The binder covers a surface made mostly of loops, with a little helix and strand, on an alpha/beta fold hydrolase from Flavobacteriaceae. This patch mixes hydrophobic side chains with charged ones. All structures and binding verdicts here come from computation, not experiment.

Target sequence, possibly a single domain: MNILYLHGLMSSHQTPKVSWLKDNGHHVYHPALNYKVEGSTIFSQLSSLLEKHDVALIIGSSMGGHLAYHLGNKFGIPTLLFNPSLAPNQVEKPEVDRITNTTILHTVVLGEKDDIVIPTQTIDYLNKANANYKHTFEENGHRTPIELLKKHFELIVS

Starting nanobody: DVQLVESGGGLVQPGGSLRLSCAYSGSLGKYYIIDWYRQAPGKERELVAGISTDEDTGADSTNYADSVKGRFTISRDSAKNTVYLQMNSLKPEDTAVYYCNAEVFRRGGQYNYWGQGTQVTVSS

Modelled complex:
Amino acid sequence: MNILYLHGLMSSHQTPKVSWLKDNGHHVYHPALNYKVEGSTIFSQLSSLLEKHDVALIIGSSMGGHLAYHLGNKFGIPTLLFNPSLAPNQVEKPEVDRITNTTILHTVVLGEKDDIVIPTQTIDYLNKANANYKHTFEENGHRTPIELLKKHFELIVS
Amino acid sequence: DVQLVESGGGLVQPGGSLRLSCAYSGSLGKYYIIDWYRQAPGKERELVAGISTDEDTGADSTNYADSVKGRFTISRDSAKNTVYLQMNSLKPEDTAVYYCNAEVFRRGGQYNYWGQGTQVTVSS
């Protein structure tokens, strides 16, 4: 499977999560994202990547989940999102194309104890956007343990 | 209560070096970024460098403005609650007030704390 993996604000493109996906036979695009400096251009750069490659799934965490959601809507690609930073809040987010898409499936995994990206606000955002999504609550905070990636990825591909 | 104090600024000749320090007090929690910004007279404040902890690996994650890459290095000593900016190969264009900023993520938001700044002057 060709996967686009989008890391969050306080993580990097070099992660055990990507290594695990590759070790399980997947091709993973995992660009380094400079949220502080390139916030106005990241989305267009990722759009260009998706125009050149057949990506079947976009995975994103936190700020990477914000990018993944909007890219999935734009390109019609299903997503796997961990604590995605979707709802308006006081955290600055990269610019995105906000395409309405009511059909592509977003699989959303929410940490019940996340006090940075508030789970109920994420649900409210998705409902207001009329998104096609399913969600699961897990017992984690903002950080997503690799075991949750493994669990929810395997549910998608099975 | 978070407080930040910069030090290490001064007058230096072109090609010289300085090391800035940002000492912080109070609790930053688990999720924070320490940034250096600078502001030259008549210009807007601009990002210079940032450091955070990679939540997956525990290693430092750093970033730099293009204008300082290869010349400036951000680092930290967590035991001393201090972030450093090593500035090498200084140019007159680096003349500015340098500010330390803490971006703290908690309670569903982002909170910014600023130091008062330290002057760096690069002149013959």
């Amino acid at each position: 499977m060709n996967i686009l993996y989008l890391h969050g604000l306080m993580s990097s493109h070099q992660t055990p999560k990507v290594s695990w996906l590759k070790d399980n036979g997947h091709h993973v695009y995992h660009p380094a994202l400079n949220y502080k400096v390139e916030g106005s251009t990241i989305f267009s750069q990722l759009s260009s990547l998706l125009e050149k490659h057949d990506v079947a799934l976009i995975i994103g965490s936190s700020m990477g989940g914000h990018l993944a959601y909007h890219l999935g809507n734009k390109f019609g690609i299903p997503t796997l999102l961990f604590n995605p930073s979707l709802a308006p809040n006081q955290v600055e987010k990269p610019e995105v194309d906000r395409i309405t898409n009511t059909t592509i499936l977003h699989t959303v995994v929410l940490g019940e104890k996340d006090d940075i990206v508030i789970p109920t606000q994420t649900i409210d955002y998705l409902n207001k956007a009329n998104a096609n999504y399913k969600h699961t609550f897990e017992e984690n905070g903002h950080r997503t343990p690799i075991e949750l990636l493994k669990k929810h990825f395997e549910l998608i591909v099975s | 209560d978070v407080q930040l104090v910069e030090s290490g600024g001064g007058l230096v000749q072109p090609g010289g070096s300085l090391r800035l320090s940002c000492a912080y007090s109070g609790s930053l929690g688990k999720y924070y970024i320490i940034d250096w910004y600078r502001q030259a007279p008549g210009k807007e404040r601009e990002l210079v460098a940032g450091i955070s902890t990679d939540e997956d690996t525990g290693a430092d994650s750093t970033n730099y403005a293009d204008s300082v890459k290869g010349r400036f290095t951000i680092s930290r000593d967590s035991a001393k609650n201090t972030v450093y900016l090593q500035m090498n190969s200084l140019k007159p264009e680096d003349t500015a007030v340098y500010y330390c900023n803490a971006e703290v993520f908690r309670r569903g938001g982002q909170y910014n704390y600023w130091g008062q700044g330290t002057q760096v002057t690069v002149s013959s």

Numbering runs sequentially along each chain rather than following an antibody scheme. Every change is made in the nanobody, and each mutant is compared with the running best, initially the starting design.

## Position 53

What does glutamate in place of Thr53 do? This CDR2 threonine only grazes the target's Met10.

The change is predicted to be harmless, with no gain, and is not kept. Glutamate also just grazes Met10, so its charge apparently goes unused in this setting.

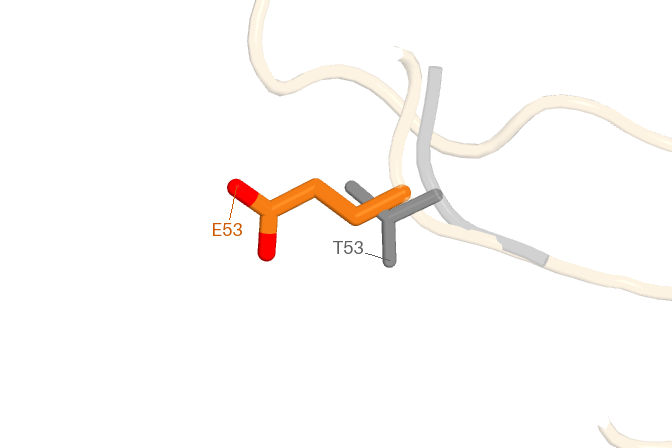
Glutamate in place of Thr53, with old side chains gray, new ones orange and target residues blue, though none is near enough to appear here. Throughout, dashed lines are the polar contacts of just the one model drawn; the text goes by what most predictions agree on, which may be fewer bonds.

## Positions 31, 53, 54 and 105

How does the binder take phenylalanine in place of Tyr31, serine in place of Thr53, arginine in place of Asp54 and leucine in place of Phe105? Tyr31 in CDR1 lies against the target's Met10, Ile116 and His142, and Phe105 in CDR3 against its Leu9, Met10, Val91 and Ile116. Asp54 meets target Ser11 and hydrogen-bonds to Ser12, while Thr53 skims Met10.

The set is predicted to be very harmful and is dropped. No reliable binding arrangement emerges, so contacts cannot identify the cause.

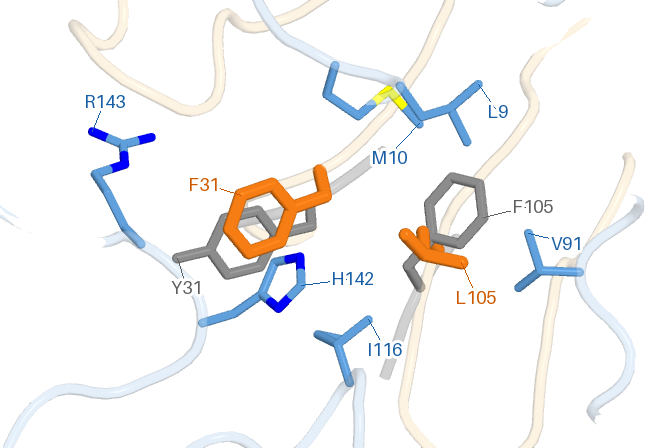
Leucine at 105 and phenylalanine at 31, with target Leu9, Met10, Val91, Ile116, His142 and Arg143.

## Positions 52, 53, 58 and 107

What comes of phenylalanine in place of Ser52, glutamate in place of Thr53, tyrosine in place of Gly58 and glycine in place of Arg107? In CDR2, Ser52 and Thr53 brush the target's Met10, and Gly58 has no lasting contact. Arg107 in CDR3 makes a backbone hydrogen bond with target Asp115.

Together they are predicted to be helpful, and this mutant becomes the running best. Phe52 rests on Met10, Tyr58 lies against target Arg143 and hydrogen-bonds to it, and Gly107 keeps the backbone bond. The rings plausibly fill unused space, though no single change can be credited.

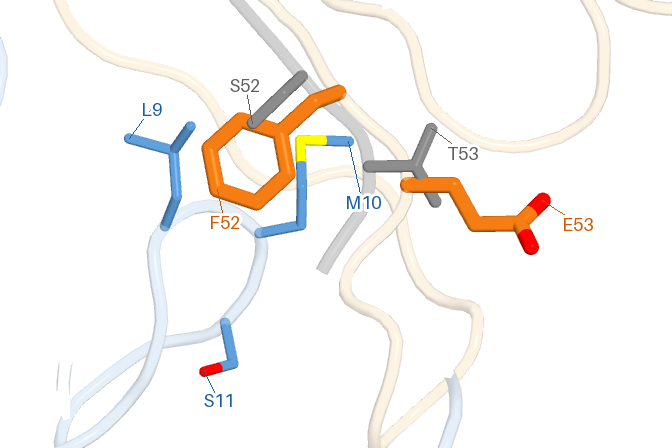
Phenylalanine at 52 and glutamate at 53, with target Leu9, Met10 and Ser11.

## Position 107

Does leucine in place of Gly107 matter? The glycine bonds to the target's Asp115, backbone to backbone.

Leucine is predicted to be harmless but no better, so glycine stays. The bond persists with arginine, glycine or leucine, suggesting that the main chain does the work here.

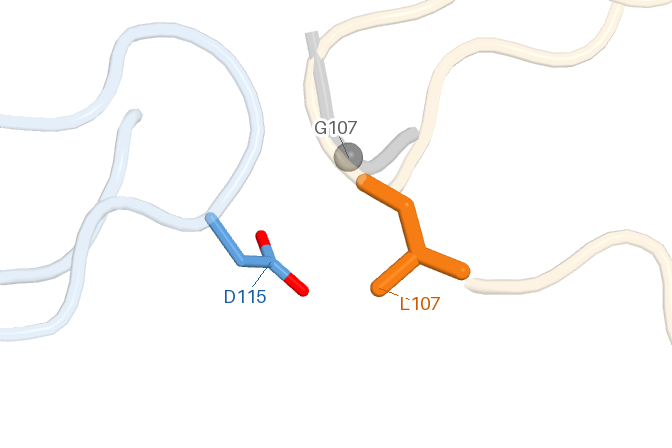
Leucine in place of Gly107, beside target Asp115.

## Position 103

What follows from leucine in place of Glu103? This CDR3 glutamate forms a salt bridge with the target's Lys36.

The change is predicted to be helpful and joins the running best. Leu103 has no steady target contact, but the binder's Ile33 now reaches target Leu9 and Lys36, while binder Tyr31 and Gly108 each lose a hydrogen bond. The binder's Asp35 already pairs with Lys36, so another acid may have cost more to bury than it returned.

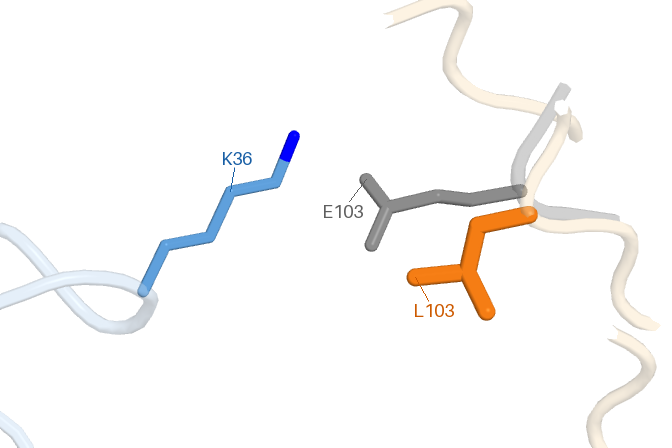
Leucine in place of Glu103, near target Lys36.

## Position 53 again

How does tyrosine in place of Glu53 fare? In the current design, the glutamate forms a salt bridge with the target's Arg143.

Tyrosine is predicted to be severely harmful and is discarded. The complex cannot be modelled with confidence. Lost charge pairing, the bulk of the ring or both may be responsible.

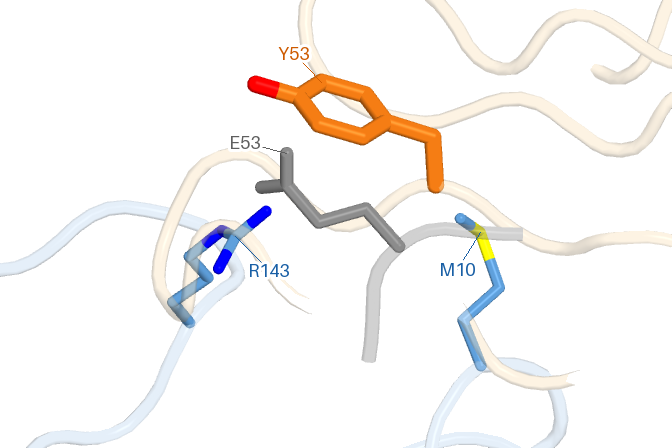
Tyrosine in place of Glu53, laid onto the earlier design's pose, with target Met10 and Arg143.

## Positions 35, 52, 55 and 108

What happens with asparagine in place of Asp35, histidine in place of Phe52, arginine in place of Glu55 and aspartate in place of Gly108? Asp35 pairs with the target's Lys36, and Phe52 covers its Met10. Glu55 lies against target Met10, Ser11 and Arg143, hydrogen-bonding through its backbone to Met10 and Arg143. Gly108 bonds to the backbone of target Asp115.

This combination is predicted to be very harmful and is set aside. Asn35 loses the salt bridge, His52 still meets Met10, Arg55 retains only the backbone bonds, and Asp108 shifts to target Asn89. Like charges near Arg143 and Asp115 may add to the damage, but the causes cannot be separated.

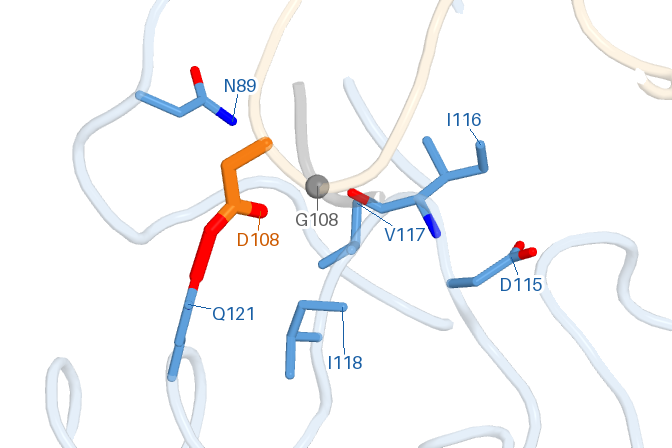
Aspartate in place of Gly108, with target Asn89, Asp115, Ile116 and their neighbors.

## Positions 32, 33, 106 and 108

What is the effect of glutamine in place of Tyr32, valine in place of Ile33, serine in place of Arg106 and leucine in place of Gly108? In CDR1, Ile33 touches the target's Leu9, Met10 and Lys36, while Tyr32 skims Met10. Arg106 brushes target Asp115 and Ile116, and Gly108 bonds to the Asp115 backbone.

The mutant is not kept, as its changes are predicted to be harmful. Val33 reaches only Met10, Leu108 loses the backbone bond, and positions 32 and 106 remain marginal. The shorter reach at 33 and added bulk at 108 are the likeliest causes.

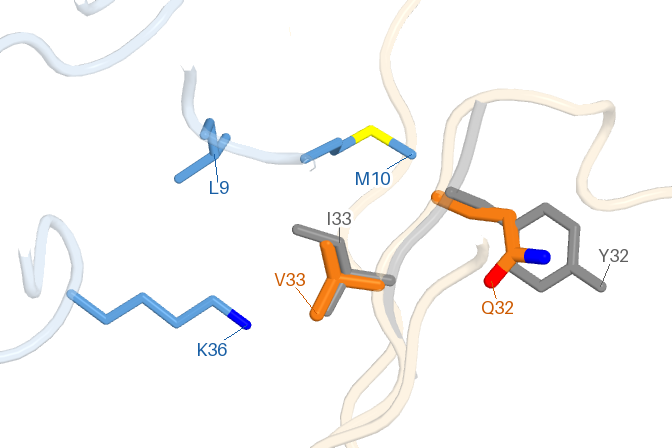
Valine at 33 and glutamine at 32, with target Leu9, Met10 and Lys36.

## Positions 31, 33, 52 and 53

What about leucine in place of Tyr31, phenylalanine in place of Ile33, isoleucine in place of Phe52 and aspartate in place of Glu53? Tyr31 now lies against the target's Ile116, His142 and Arg143. Ile33 meets target Leu9, Met10 and Lys36, Phe52 covers Met10, and Glu53 pairs with Arg143.

The group is predicted to be highly harmful and is dropped. Leu31 keeps only Ile116, although the other new residues retain their partners. The binder's Phe105 loses Met10 and Ile116, and its Gly107 loses target Asp115, suggesting that reshaping these neighbors displaces CDR3.

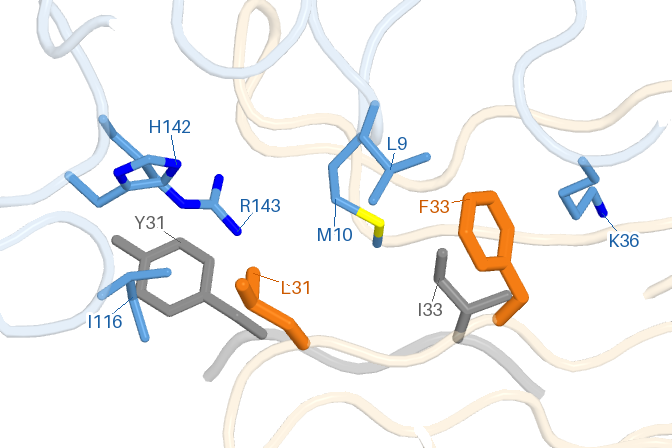
Phenylalanine at 33 and leucine at 31, with target Leu9, Met10, Lys36, Ile116, His142 and Arg143.

## Position 30

Does aspartate in place of Lys30 make a difference? This CDR1 lysine only just reaches the target's Arg143.

The charge reversal is predicted to be harmless, without benefit, and is not adopted. Binder Tyr31 gains contact with target Met10, but Asp30 finds no stable partner, probably because it lies at the interface's edge.

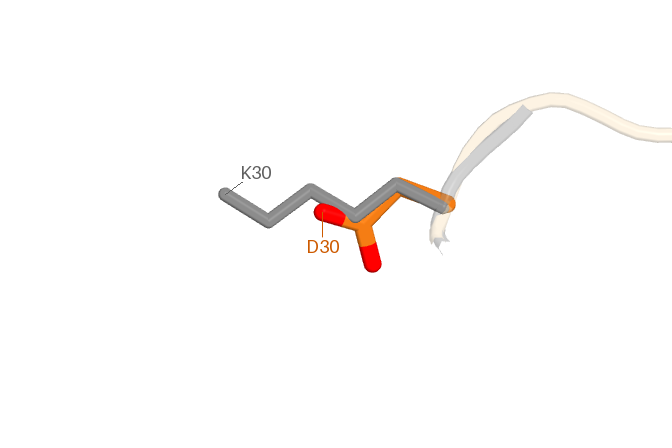
Aspartate in place of Lys30, with no target residue close enough to draw.

## Positions 30, 55 and 106

What results from aspartate in place of Lys30, leucine in place of Glu55 and tyrosine in place of Arg106? Lys30 skims the target's Arg143, and Arg106 its Asp115 and Ile116. Glu55 sits against target Met10, Ser11 and Arg143, anchored by backbone hydrogen bonds.

These changes are predicted to be helpful, and all enter the running best. Leu55 keeps the backbone bonds and rests on Met10 and Arg143, while binder Thr57 now meets target Pro16. Asp30 has no steady contact and Tyr106 remains marginal. Leucine may suit the methionine and the arginine's hydrocarbon stem, but its contribution is not isolated.

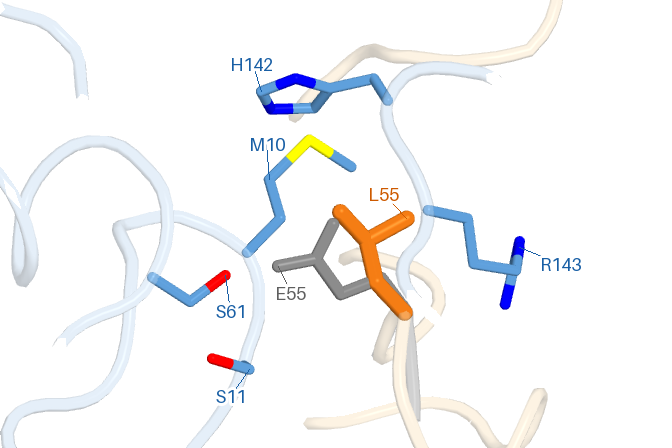
Leucine in place of Glu55, with target Met10, Ser11, Ser61, His142 and Arg143.

## The acid at 53

How does aspartate in place of Glu53 compare? The glutamate pairs with the target's Arg143.

The shorter side chain is predicted to be harmless, though no improvement, so glutamate remains. Aspartate preserves the salt bridge, suggesting that charge matters more here than exact length.

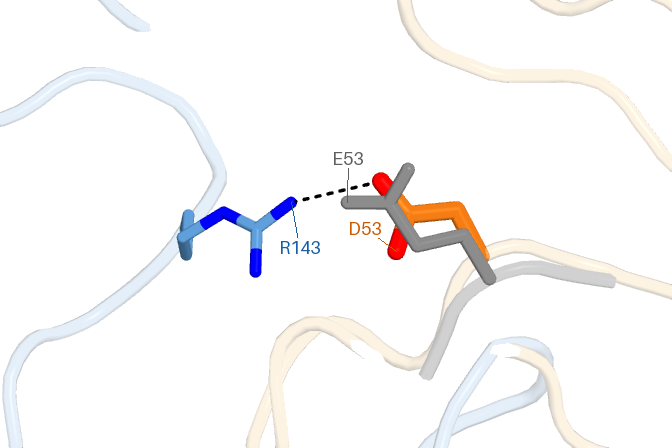
Aspartate in place of Glu53, beside target Arg143.

## Positions 32, 55, 103 and 105

What do glutamine in place of Tyr32, methionine in place of Leu55, alanine in place of Leu103 and asparagine in place of Phe105 bring? Tyr32 brushes the target's Met10 and Leu103 its Lys36. Leu55 rests on target Met10 and Arg143, and Phe105 spans target Leu9, Met10, Val91 and Ile116.

Jointly they are predicted to be very harmful, and none is kept. Asn105 holds only Ile116, Ala103 has no steady contact, and Gln32 stays marginal. Met55 keeps leucine's contacts and adds target His142. Replacing a large ring with a small polar group in a hydrophobic patch is the leading suspect, though unproven.

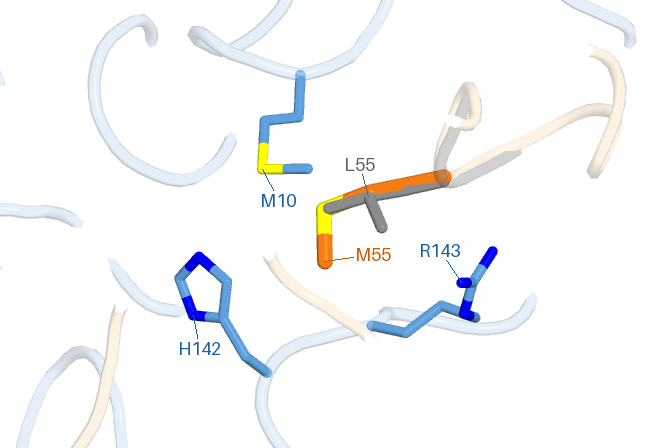
Methionine in place of Leu55, with target Met10, His142 and Arg143.

## Position 54

What does glycine in place of Asp54 do? This CDR2 aspartate lies against the target's Ser11 and hydrogen-bonds to the backbone of its Ser12.

Glycine is predicted to be harmful, so aspartate stays. Gly54 gives up both serines and makes a backbone bond to target Arg143. Binder Thr57 loses target Pro16, and binder Phe105 loses target Met10. New contacts elsewhere apparently cannot replace an aspartate that helps position the loop.

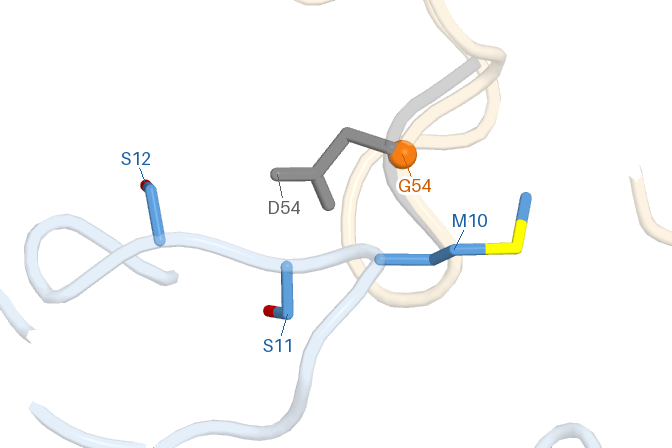
Glycine in place of Asp54, with target Met10, Ser11 and Ser12.

## Positions 31, 55 and 57

How do leucine in place of Tyr31, isoleucine in place of Leu55 and serine in place of Thr57 fare? Tyr31 touches the target's Ile116 and His142, Leu55 its Met10 and Arg143, and Thr57 its Pro16.

The trio is predicted to be strongly harmful and is dropped. Ser57 loses Pro16, but Leu31 keeps its partners and Ile55 adds target Ser11 and His142. The contacts do not explain so large a decline.

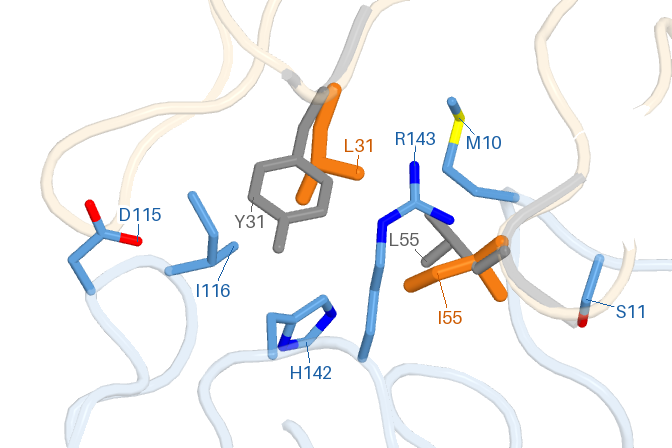
Isoleucine at 55 and leucine at 31, with target Met10, Ser11, Asp115, Ile116, His142 and Arg143.

## What this target wants

The overall best design carries Asp30, Phe52, Glu53, Leu55, Tyr58, Leu103, Tyr106 and Gly107. It is predicted to bind far better than the start, with a confidently modelled interface.

Its sequence: DVQLVESGGGLVQPGGSLRLSCAYSGSLGDYYIIDWYRQAPGKERELVAGIFEDLDTYADSTNYADSVKGRFTISRDSAKNTVYLQMNSLKPEDTAVYYCNALVFYGGGQYNYWGQGTQVTVSS

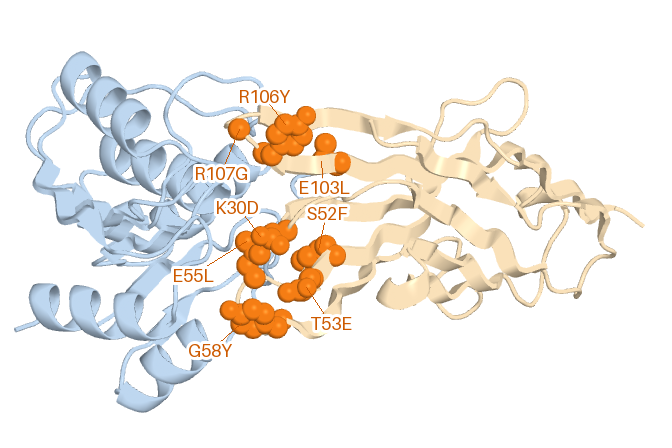
The whole final complex, with the target pale blue, the binder pale orange and side chains that differ from the start as orange spheres.

The predictions favor hydrophobic cover around the target's Met10, supplied by binder Ile33, Phe52, Leu55 and Phe105, with Tyr31 against target Ile116 and His142. Every mutant replacing Tyr31 or Phe105 fares much worse, though always alongside other changes.

Around that core, the favored design pairs binder Asp35 with target Lys36, Asp56 with target Lys17, and an acid at 53 with target Arg143, which Tyr58 also covers. Binder Asp54 holds the target's Ser11 and Ser12, and Thr57 meets its Pro16. The backbone at binder positions 107 and 108 engages target Asp115. Position 107 tolerates varied side chains and 30 takes either charge, while glycine looks safest at 108.

Single changes argue against tyrosine at 53, glycine at 54 and glutamate at 103, where leucine is predicted to do better despite giving up a salt bridge.